Mutating a nanobody against Replication factor A protein 3

The target is Replication factor A protein 3 from Chlorellaceae: MQGINISAPAPRVNFELLGQHIGKRVRLVGKVEGVQGNSLQLRAADDGIVTVALRGAAPSDLFIEVEGTVDSPTALREESSTGFGSNFDMANYNELCKLSHGEFRPLFV

The starting nanobody binder, numbered sequentially along its chain: QVQLQESGGGLVQAGGSLRLSCAASGSITGRYYMTWYRQAPGKQREWVATMKSDGTLWYASSVEGRFTLSRDNAKNTVYLQMNSLKPEDTAVYYCNLPTGRGVYWGQGTQVTVSS

Computed backbone of the complex, before any changes:
């Protein structure tokens, strides 16, 4: 029996990668664009809008990381989130995401 | 600004077929993910299928093999062909288009599958 690995972090992804992770936990950083009911609109580093099903209160920071389960190629269910304030280098983050899912993926997971 | 209009719903016997249409009016530029959701009475909205602008397709496991997405680019319309329908497919079906300005929804079309 394989042991349970309770400490492995969810991979960091951008919008284009959500469709490859349906049903799995991921981490995604984005800019808050708006809230509609219990639904957060989050602009990812590669400029796609992710619909996030909020677990609770809407975030107060402009940039956040959401960790949660991918429900569809464009939707994520929040399990937790972390705020990054109002300044964040989304371009550098996007390049990091591309590297972590390319030839350098073993170094980032 | 985009407006979405669903059509093609109705009453059908189990095992039957329907084709839903989602027609978009307004400008859709660049990358898009035209999506179908459904909601049965008293249940949470459920993802059904997504078509990316480059033609990539995704299906929920509950419908894979029975539902097929297609599109007519000249009409700005995405189709959902629903075959082998089951009573549990009964729901209001919505098309959805997330954009940088917001998330657009159609008004929904009712699909009812009788036993």
């Amino acid at each position: 029996m394989q042991g349970i690995n309770i400490s492995a972090p969810a991979p960091r992804v951008n919008f284009e990668l959500l469709g490859q992770h349906i049903g799995k936990r991921v981490r995604l950083v984005g800019k808050v664009e708006g809230v509609q009911g219990n639904s957060l609109q989050l602009r990812a580093a590669d400029d796609g809008i992710v619909t996030v099903a909020l677990r609770g209160a809407a975030p107060s920071d402009l940039f956040i990381e959401v960790e949660g389960t991918v429900d569809s190629p464009t939707a994520l269910r929040e399990e937790s989130s972390t705020g990054f304030g109002s300044n964040f280098d989304m371009a550098n983050y996007n390049e990091l995401c591309k590297l972590s899912h390319g030839e350098f993926r073993p170094l980032f997971v | 600004q985009v407006q979405l209009q669903e059509s093609g719903g109705g009453l059908v016997q189990a095992g039957g077929s329907l084709r839903l249409s989602c027609a978009a009016s307004g400008s859709i530029t660049g990358r898009y993910y035209m999506t179908w959701y459904r909601q049965a009475p008293g249940k949470q909205r459920e993802w059904v299928a997504t078509m990316k602008s480059d033609g990539t397709l995704w299906y929920a496991s509950s419908v894979e093999g029975r539902f097929t997405l297609s599109r007519d680019n000249a009409k700005n319309t995405v189709y959902l062909q629903m075959n082998s329908l089951k009573p549990e497919d009964t729901a209001v079906y919505y098309c959805n288009l997330p954009t940088g300005r917001g998330v657009y929804w159609g008004q929904g079309t009712q699909v009812t599958v009788s036993s």

All structures and binding outcomes here are computed predictions, not measurements.

1. Binder W58, in CDR2, rests against target G19, I22 and P73 and hydrogen-bonds to the G19 backbone. What does W to Y at position 58 do? Prediction: The modelled interaction gets much weaker. Tyrosine keeps G19 and P73 but loses I22 and the hydrogen bond, suggesting that tryptophan's broader ring and its NH group suit this spot.

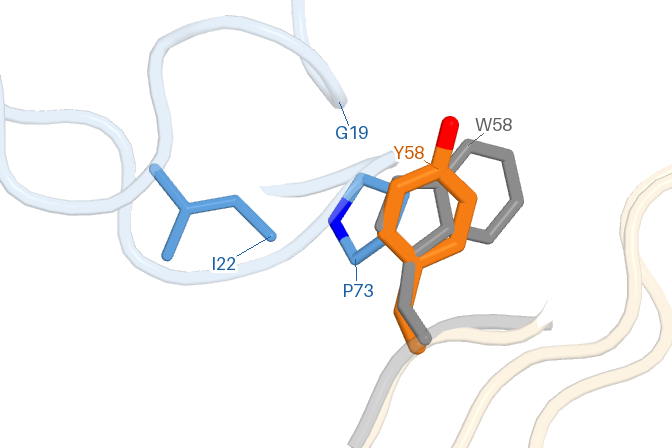
W to Y at position 58, with the old side chain gray, the new one orange and target G19, I22 and P73 blue. These views use one predicted model apiece and draw its polar contacts as dashes; only those that persist from model to model count as bonds in the text.

2. What about W to R at position 58, replacing that same ring, with T to W at position 99, a CDR3 residue that grazes target I49? Prediction: This candidate is expected to be a far weaker binder. It cannot be placed reliably on the target. Losing W58 is a plausible cause, though either mutation could contribute.

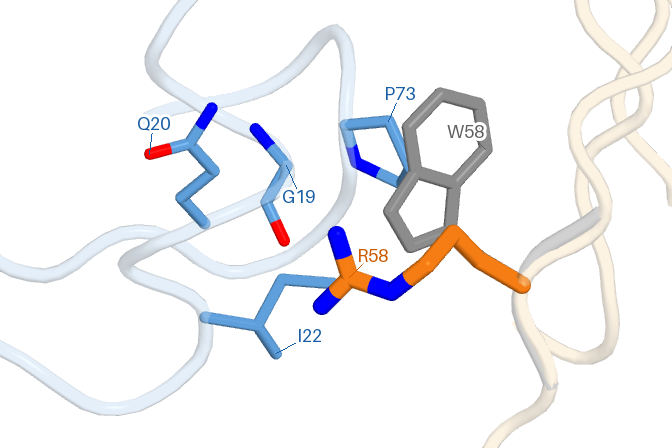
W to R at position 58, overlaid on the template's pose, near target G19, I22 and P73.

3. Binder Y33, in CDR1, lies against target F15, P73 and T74 and hydrogen-bonds to E16. How does Y to I at position 33 fare alongside T to P at position 99, beside target I49? Prediction: The pair is predicted to impair binding severely. No dependable arrangement emerges; isoleucine may fit poorly, or proline may distort CDR3.

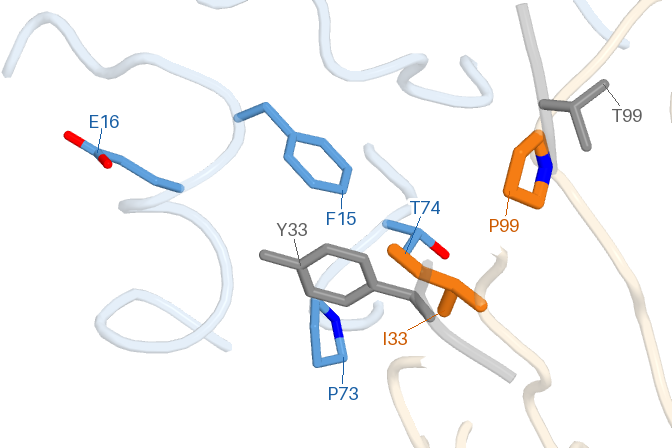
Y to I at position 33 and T to P at position 99, with target F15, E16, P73 and T74.

4. Binder R31, in CDR1, contacts target F15, forms a salt bridge with E16 and hydrogen-bonds to the D46 backbone. What follows from R to P at position 31? Prediction: The modelled interface deteriorates. Proline makes no lasting contact, and binder K52 also loses its salt bridge to target E16. The lost charge pairing, or a stiffened loop, may be responsible.

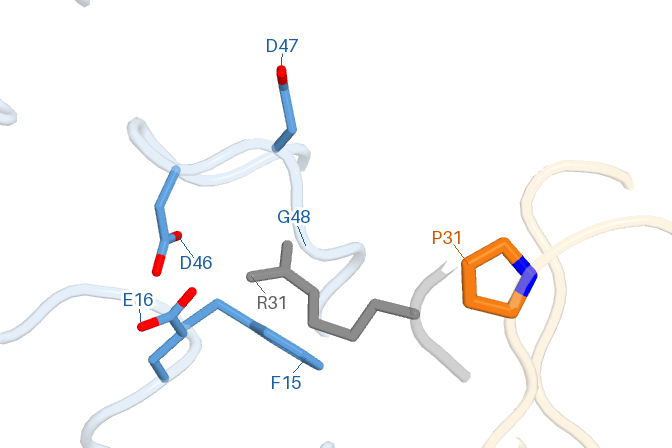
R to P at position 31, with target F15, E16 and D46.

5. What if Y to S at position 33 removes the side chain that meets target F15, E16, P73 and T74? Prediction: The modelled interaction gets stronger, and this candidate becomes the template. Serine only brushes F15 and T74, but the binder shifts. Its K52 now meets target F15 and P73 and hydrogen-bonds to the F15 backbone, while its R31 releases F15 and E16. The benefit probably comes from this repositioning.

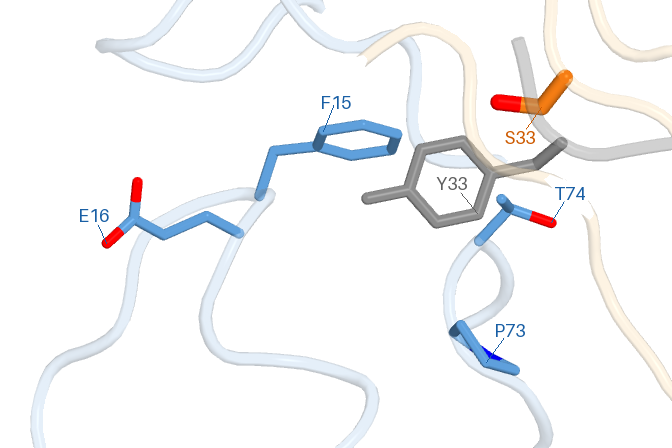
Y to S at position 33, with target F15, E16, P73 and T74.

6. Binder S33 skims target F15 and T74, K52 in CDR2 holds target F15 and P73, and G100 in CDR3 grazes target E33, G34, Q41 and I49. What comes of S to L at position 33, K to F at position 52 and G to T at position 100? Prediction: The modelled interface deteriorates sharply. The binder's placement becomes uncertain. Phenylalanine cannot supply lysine's hydrogen bond, which is one possible cause.

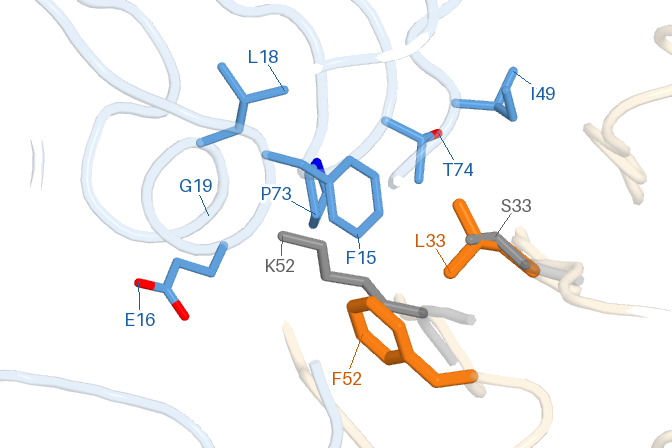
K to F at position 52 and S to L at position 33, with target F15, E16, P73 and T74.

7. In CDR3, P98 lightly meets target Q41, I49, T51 and T74, G100 has the same glancing contacts as before, and the V103 backbone hydrogen-bonds to target Q36. How do P to N at position 98, G to N at position 100 and V to I at position 103 fare? Prediction: Together they are predicted to improve binding, and all enter the template. The binder shifts again: N98 hydrogen-bonds to the target I49 backbone and touches T74, N100 bonds to target D47 and, through its own backbone, R43, and I103 leans on target I49. Binder R31 regains its salt bridge, while K52 leaves target F15 and P73. The loop appears better anchored.

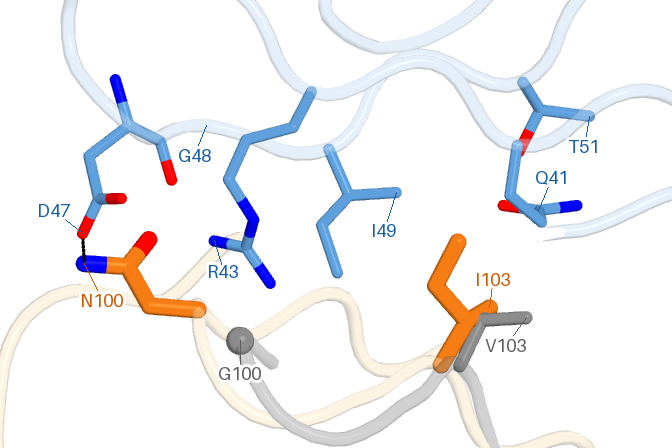
G to N at position 100 and V to I at position 103, with the old binder overlaid on the new pose, near target R43, D47 and I49.

8. Binder R31 now engages target E16 and D46, W58 covers target G19, I22 and P73, and I103 meets target I49. What happens with R to T at position 31, W to T at position 58 and I to A at position 103? Prediction: A much weaker binder is expected. No trustworthy complex forms, perhaps because side chains shrink in all three loops at once.

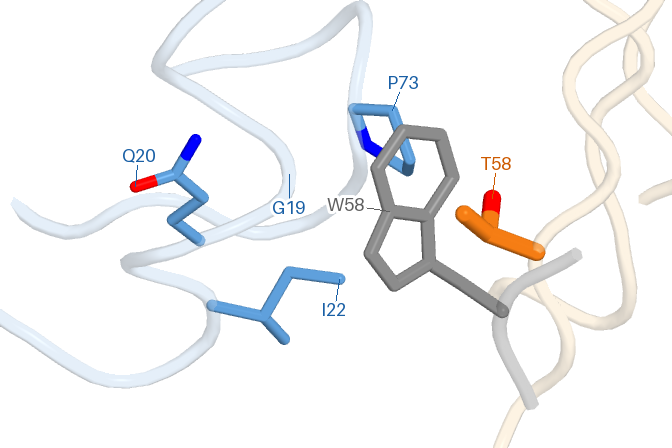
W to T at position 58, with target G19, I22 and P73.

9. Binder S53, in CDR2, has no consistent target contact. Does S to D at position 53 matter? Prediction: The modelled interaction gets far weaker. Aspartate finds no steady partner either, and binder N100 even gains contact with target D47, so the contacts do not explain the result.

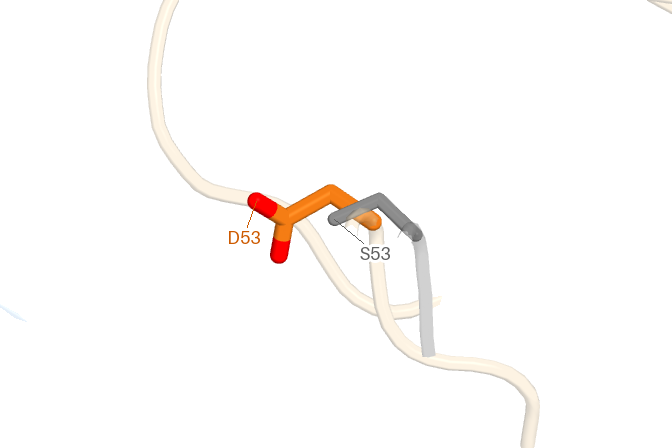
S to D at position 53, with no target residue close enough to show.

10. Binder R31 bonds to target E16 and D46, while S33 hardly reaches target F15 and T74. What do R to N at position 31 and S to Y at position 33 bring? Prediction: The modelled interface improves, making this the template. N31 has no stable contact, but the restored Y33 covers target F15, P73 and T74. Binder N100 settles against target D47, while framework Y37 loses some contact with target S72. Since serine wins in candidate 5, tyrosine's value probably depends on the surrounding residues.

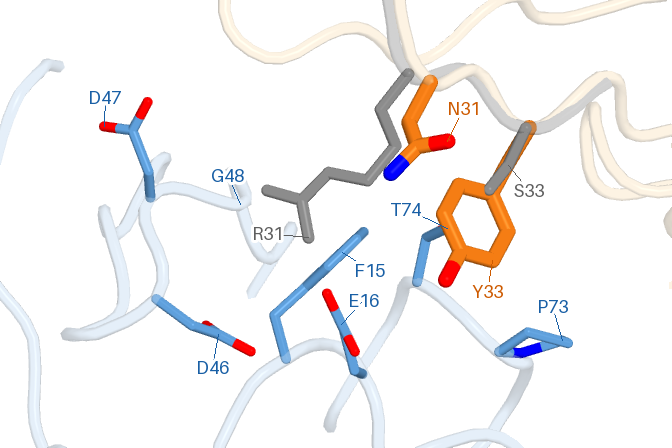
S to Y at position 33 and R to N at position 31, with target F15, E16, D46, P73 and T74.

11. Can Y to Q at position 33 put a flexible amide in place of the ring on target F15, P73 and T74? Prediction: The mutation is predicted to impair binding greatly. The binder has no clear placement, suggesting that this template relies on the ring against that largely nonpolar patch.

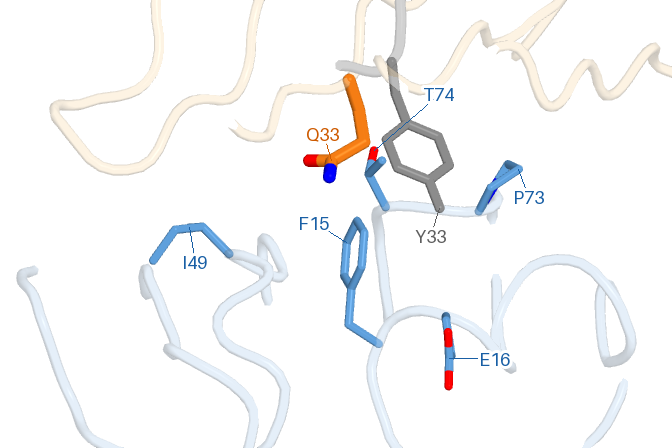
Y to Q at position 33, with target F15, P73 and T74.

12. Binder G102, in CDR3, just brushes target I49. What is the effect of G to V at position 102? Prediction: The modelled interaction gets weaker. Valine adds no real contact, while binder N98 loses target T74 and N100 loses target D47. Glycine's flexibility may let the loop position those neighbours.

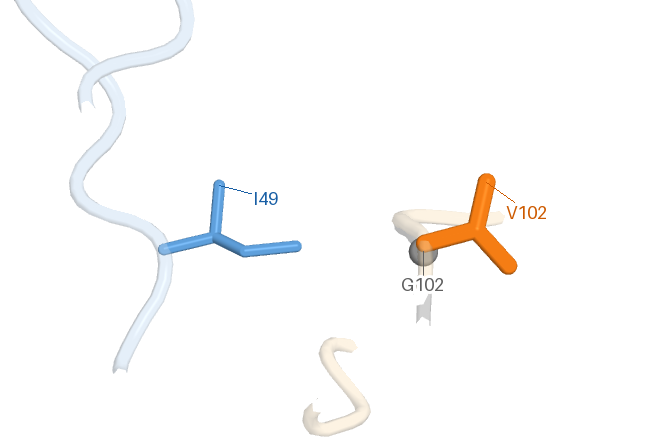
G to V at position 102, with target I49.

13. Binder N98 bonds to the target I49 backbone and touches T74. How does N to Y at position 98 compare? Prediction: This candidate is expected to be a much weaker binder. Tyrosine keeps the backbone bond and lies against target F15 and I49, but hydrogen bonds vanish from binder Y37 to target S72 and from binder N100 to target R43 and D47. Its bulk likely disturbs the wider fit.

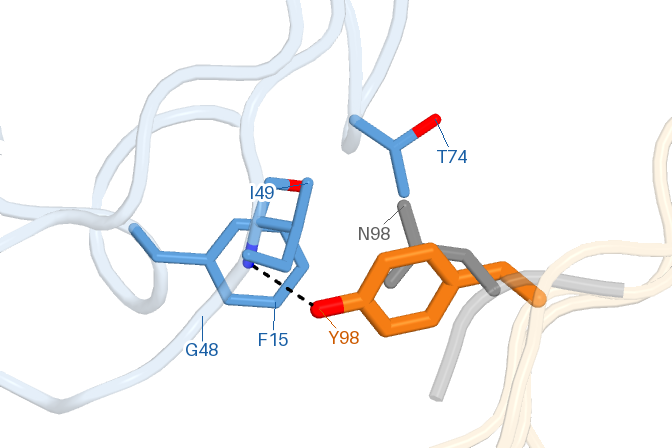
N to Y at position 98, with target F15, I49 and T74.

14. Binder Y33 covers target F15, P73 and T74, and G102 skims target I49. What if Y to T at position 33 accompanies G to V at position 102? Prediction: The modelled interface deteriorates markedly. Threonine retains only T74, and CDR3 loses the same contacts as in candidate 12. Removing the ring seems to add to valine's cost.

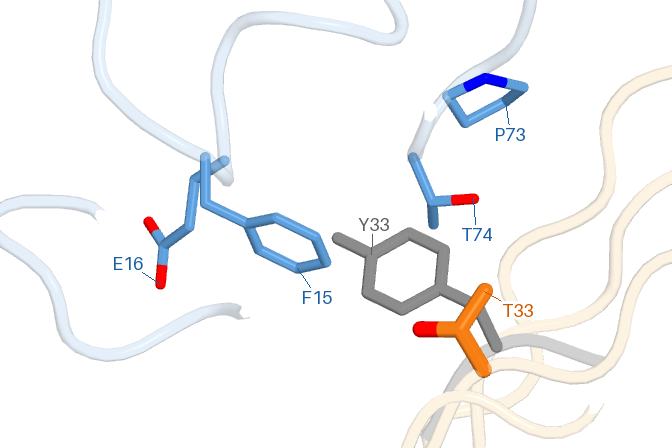
Y to T at position 33, with target F15, P73 and T74.

15. Those two positions change again, along with binder N98, the partner of target I49 and T74. What results from Y to W at position 33, N to S at position 98 and G to D at position 102? Prediction: The combination is predicted to impair binding heavily. W33 misses target P73, S98 loses the backbone bond, D102 only grazes target Q41 and I49, and binder N100 releases target D47. These losses probably accumulate.

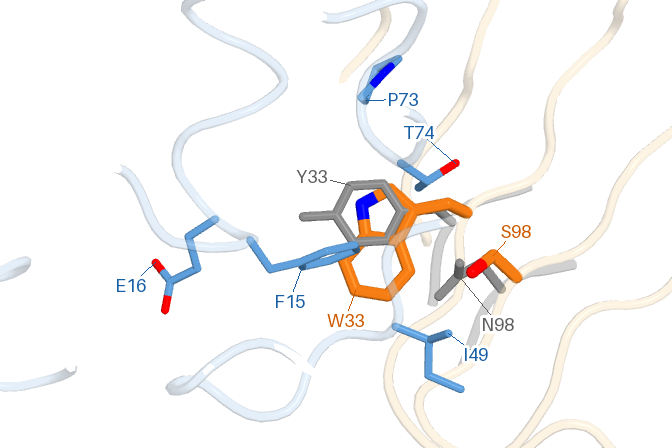
Y to W at position 33 and N to S at position 98, with target F15, I49, P73 and T74.

16. Binder T50, in CDR2, touches target P73, and I103 rests on target Q41 and I49. How do T to V at position 50 and I to T at position 103 fare? Prediction: A weaker binder is expected. V50 keeps P73, and T103 keeps I49 and hydrogen-bonds to Q41. In the binder's framework, however, Y37 loses its bond to target S72 and W47 trades target P73 for D71, changes that may outweigh the gains.

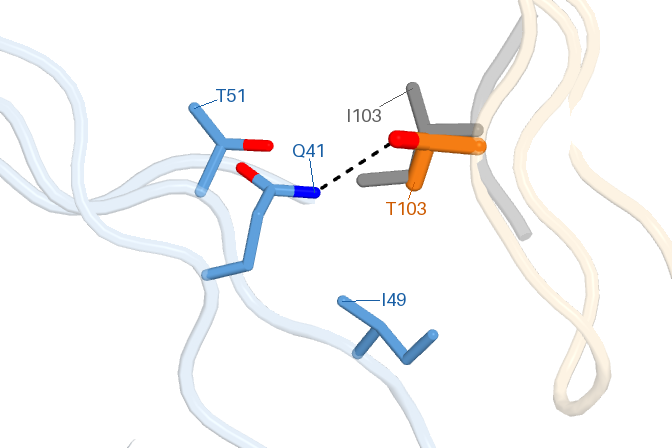
I to T at position 103, with target Q41, I49 and T51.

17. Binder Y33 and T50 share target P73, with Y33 also on F15 and T74. What about Y to L at position 33 with T to I at position 50? Prediction: The modelled interaction gets much weaker. No convincing binding position appears, hinting that hydrophobicity without a matching shape is insufficient here.

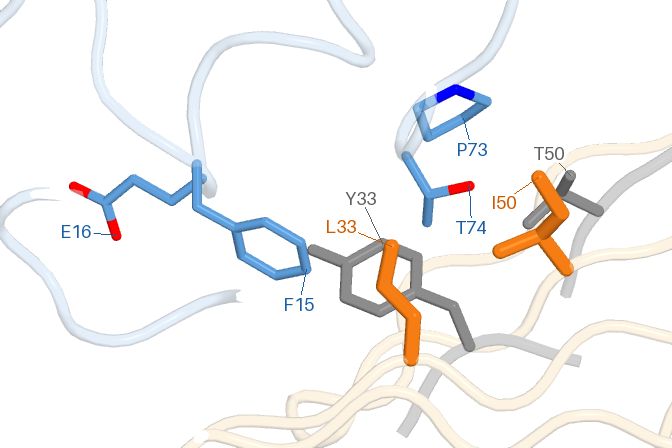
Y to L at position 33 and T to I at position 50, with target F15, P73 and T74.

18. What if N to P at position 98 restores the original residue where asparagine meets target I49 and T74? Prediction: The modelled interface deteriorates greatly. Proline still touches T74 but cannot donate a hydrogen bond to the I49 backbone. That loss likely matters, since new contacts from binder K52 to target E16 and binder I103 to target T51 do not compensate.

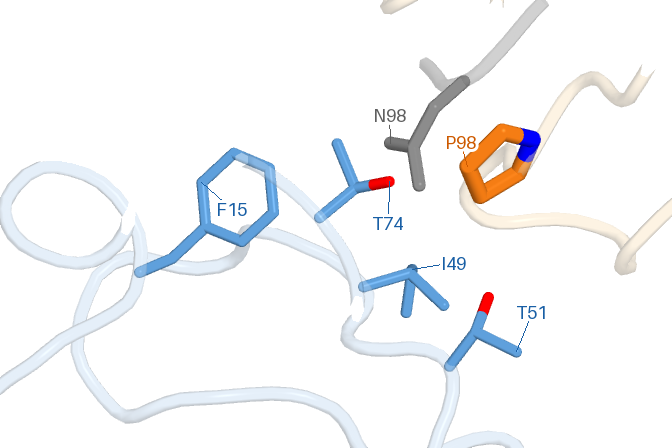
N to P at position 98, with target I49, T51 and T74.

The best design overall is candidate 10, expected to be a far stronger binder than the starting nanobody. It carries R to N at position 31, P to N at position 98, G to N at position 100 and V to I at position 103.

Its sequence: QVQLQESGGGLVQAGGSLRLSCAASGSITGNYYMTWYRQAPGKQREWVATMKSDGTLWYASSVEGRFTLSRDNAKNTVYLQMNSLKPEDTAVYYCNLNTNRGIYWGQGTQVTVSS

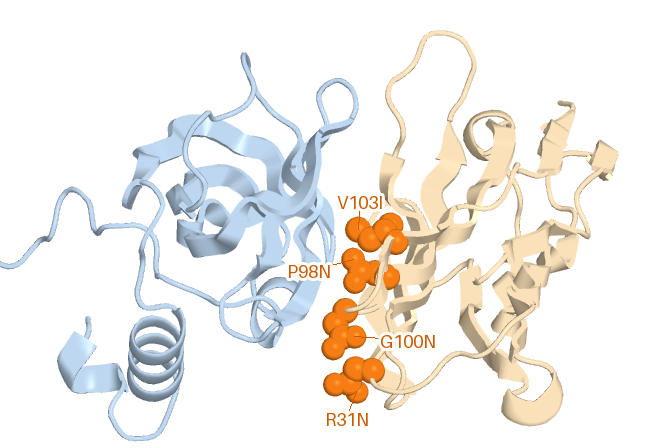
The final complex, with the target pale blue, the binder pale orange and side chains that differ from the start as orange spheres.

The predictions favor aromatic cover around target P73: binder Y33 across F15, P73 and T74, and binder W58 across G19, I22 and P73. Binder W47 and T50 support this patch, and Y37 hydrogen-bonds to target S72. Serine at position 33 helps in the starting design, but every candidate that replaces Y33 in the final template fares much worse.

In CDR3, they favor compact hydrogen-bonding residues, with N98 at the target I49 backbone and N100 at target R43 and D47, followed by flexible G102 and nonpolar I103 against target Q41 and I49. Single mutations support N98 and G102, whereas N100 and I103 are tested only in combinations. The predictions argue against replacing W58, placing proline at 31 or aspartate at 53, and enlarging 98 or 102 at the expense of neighbouring hydrogen bonds.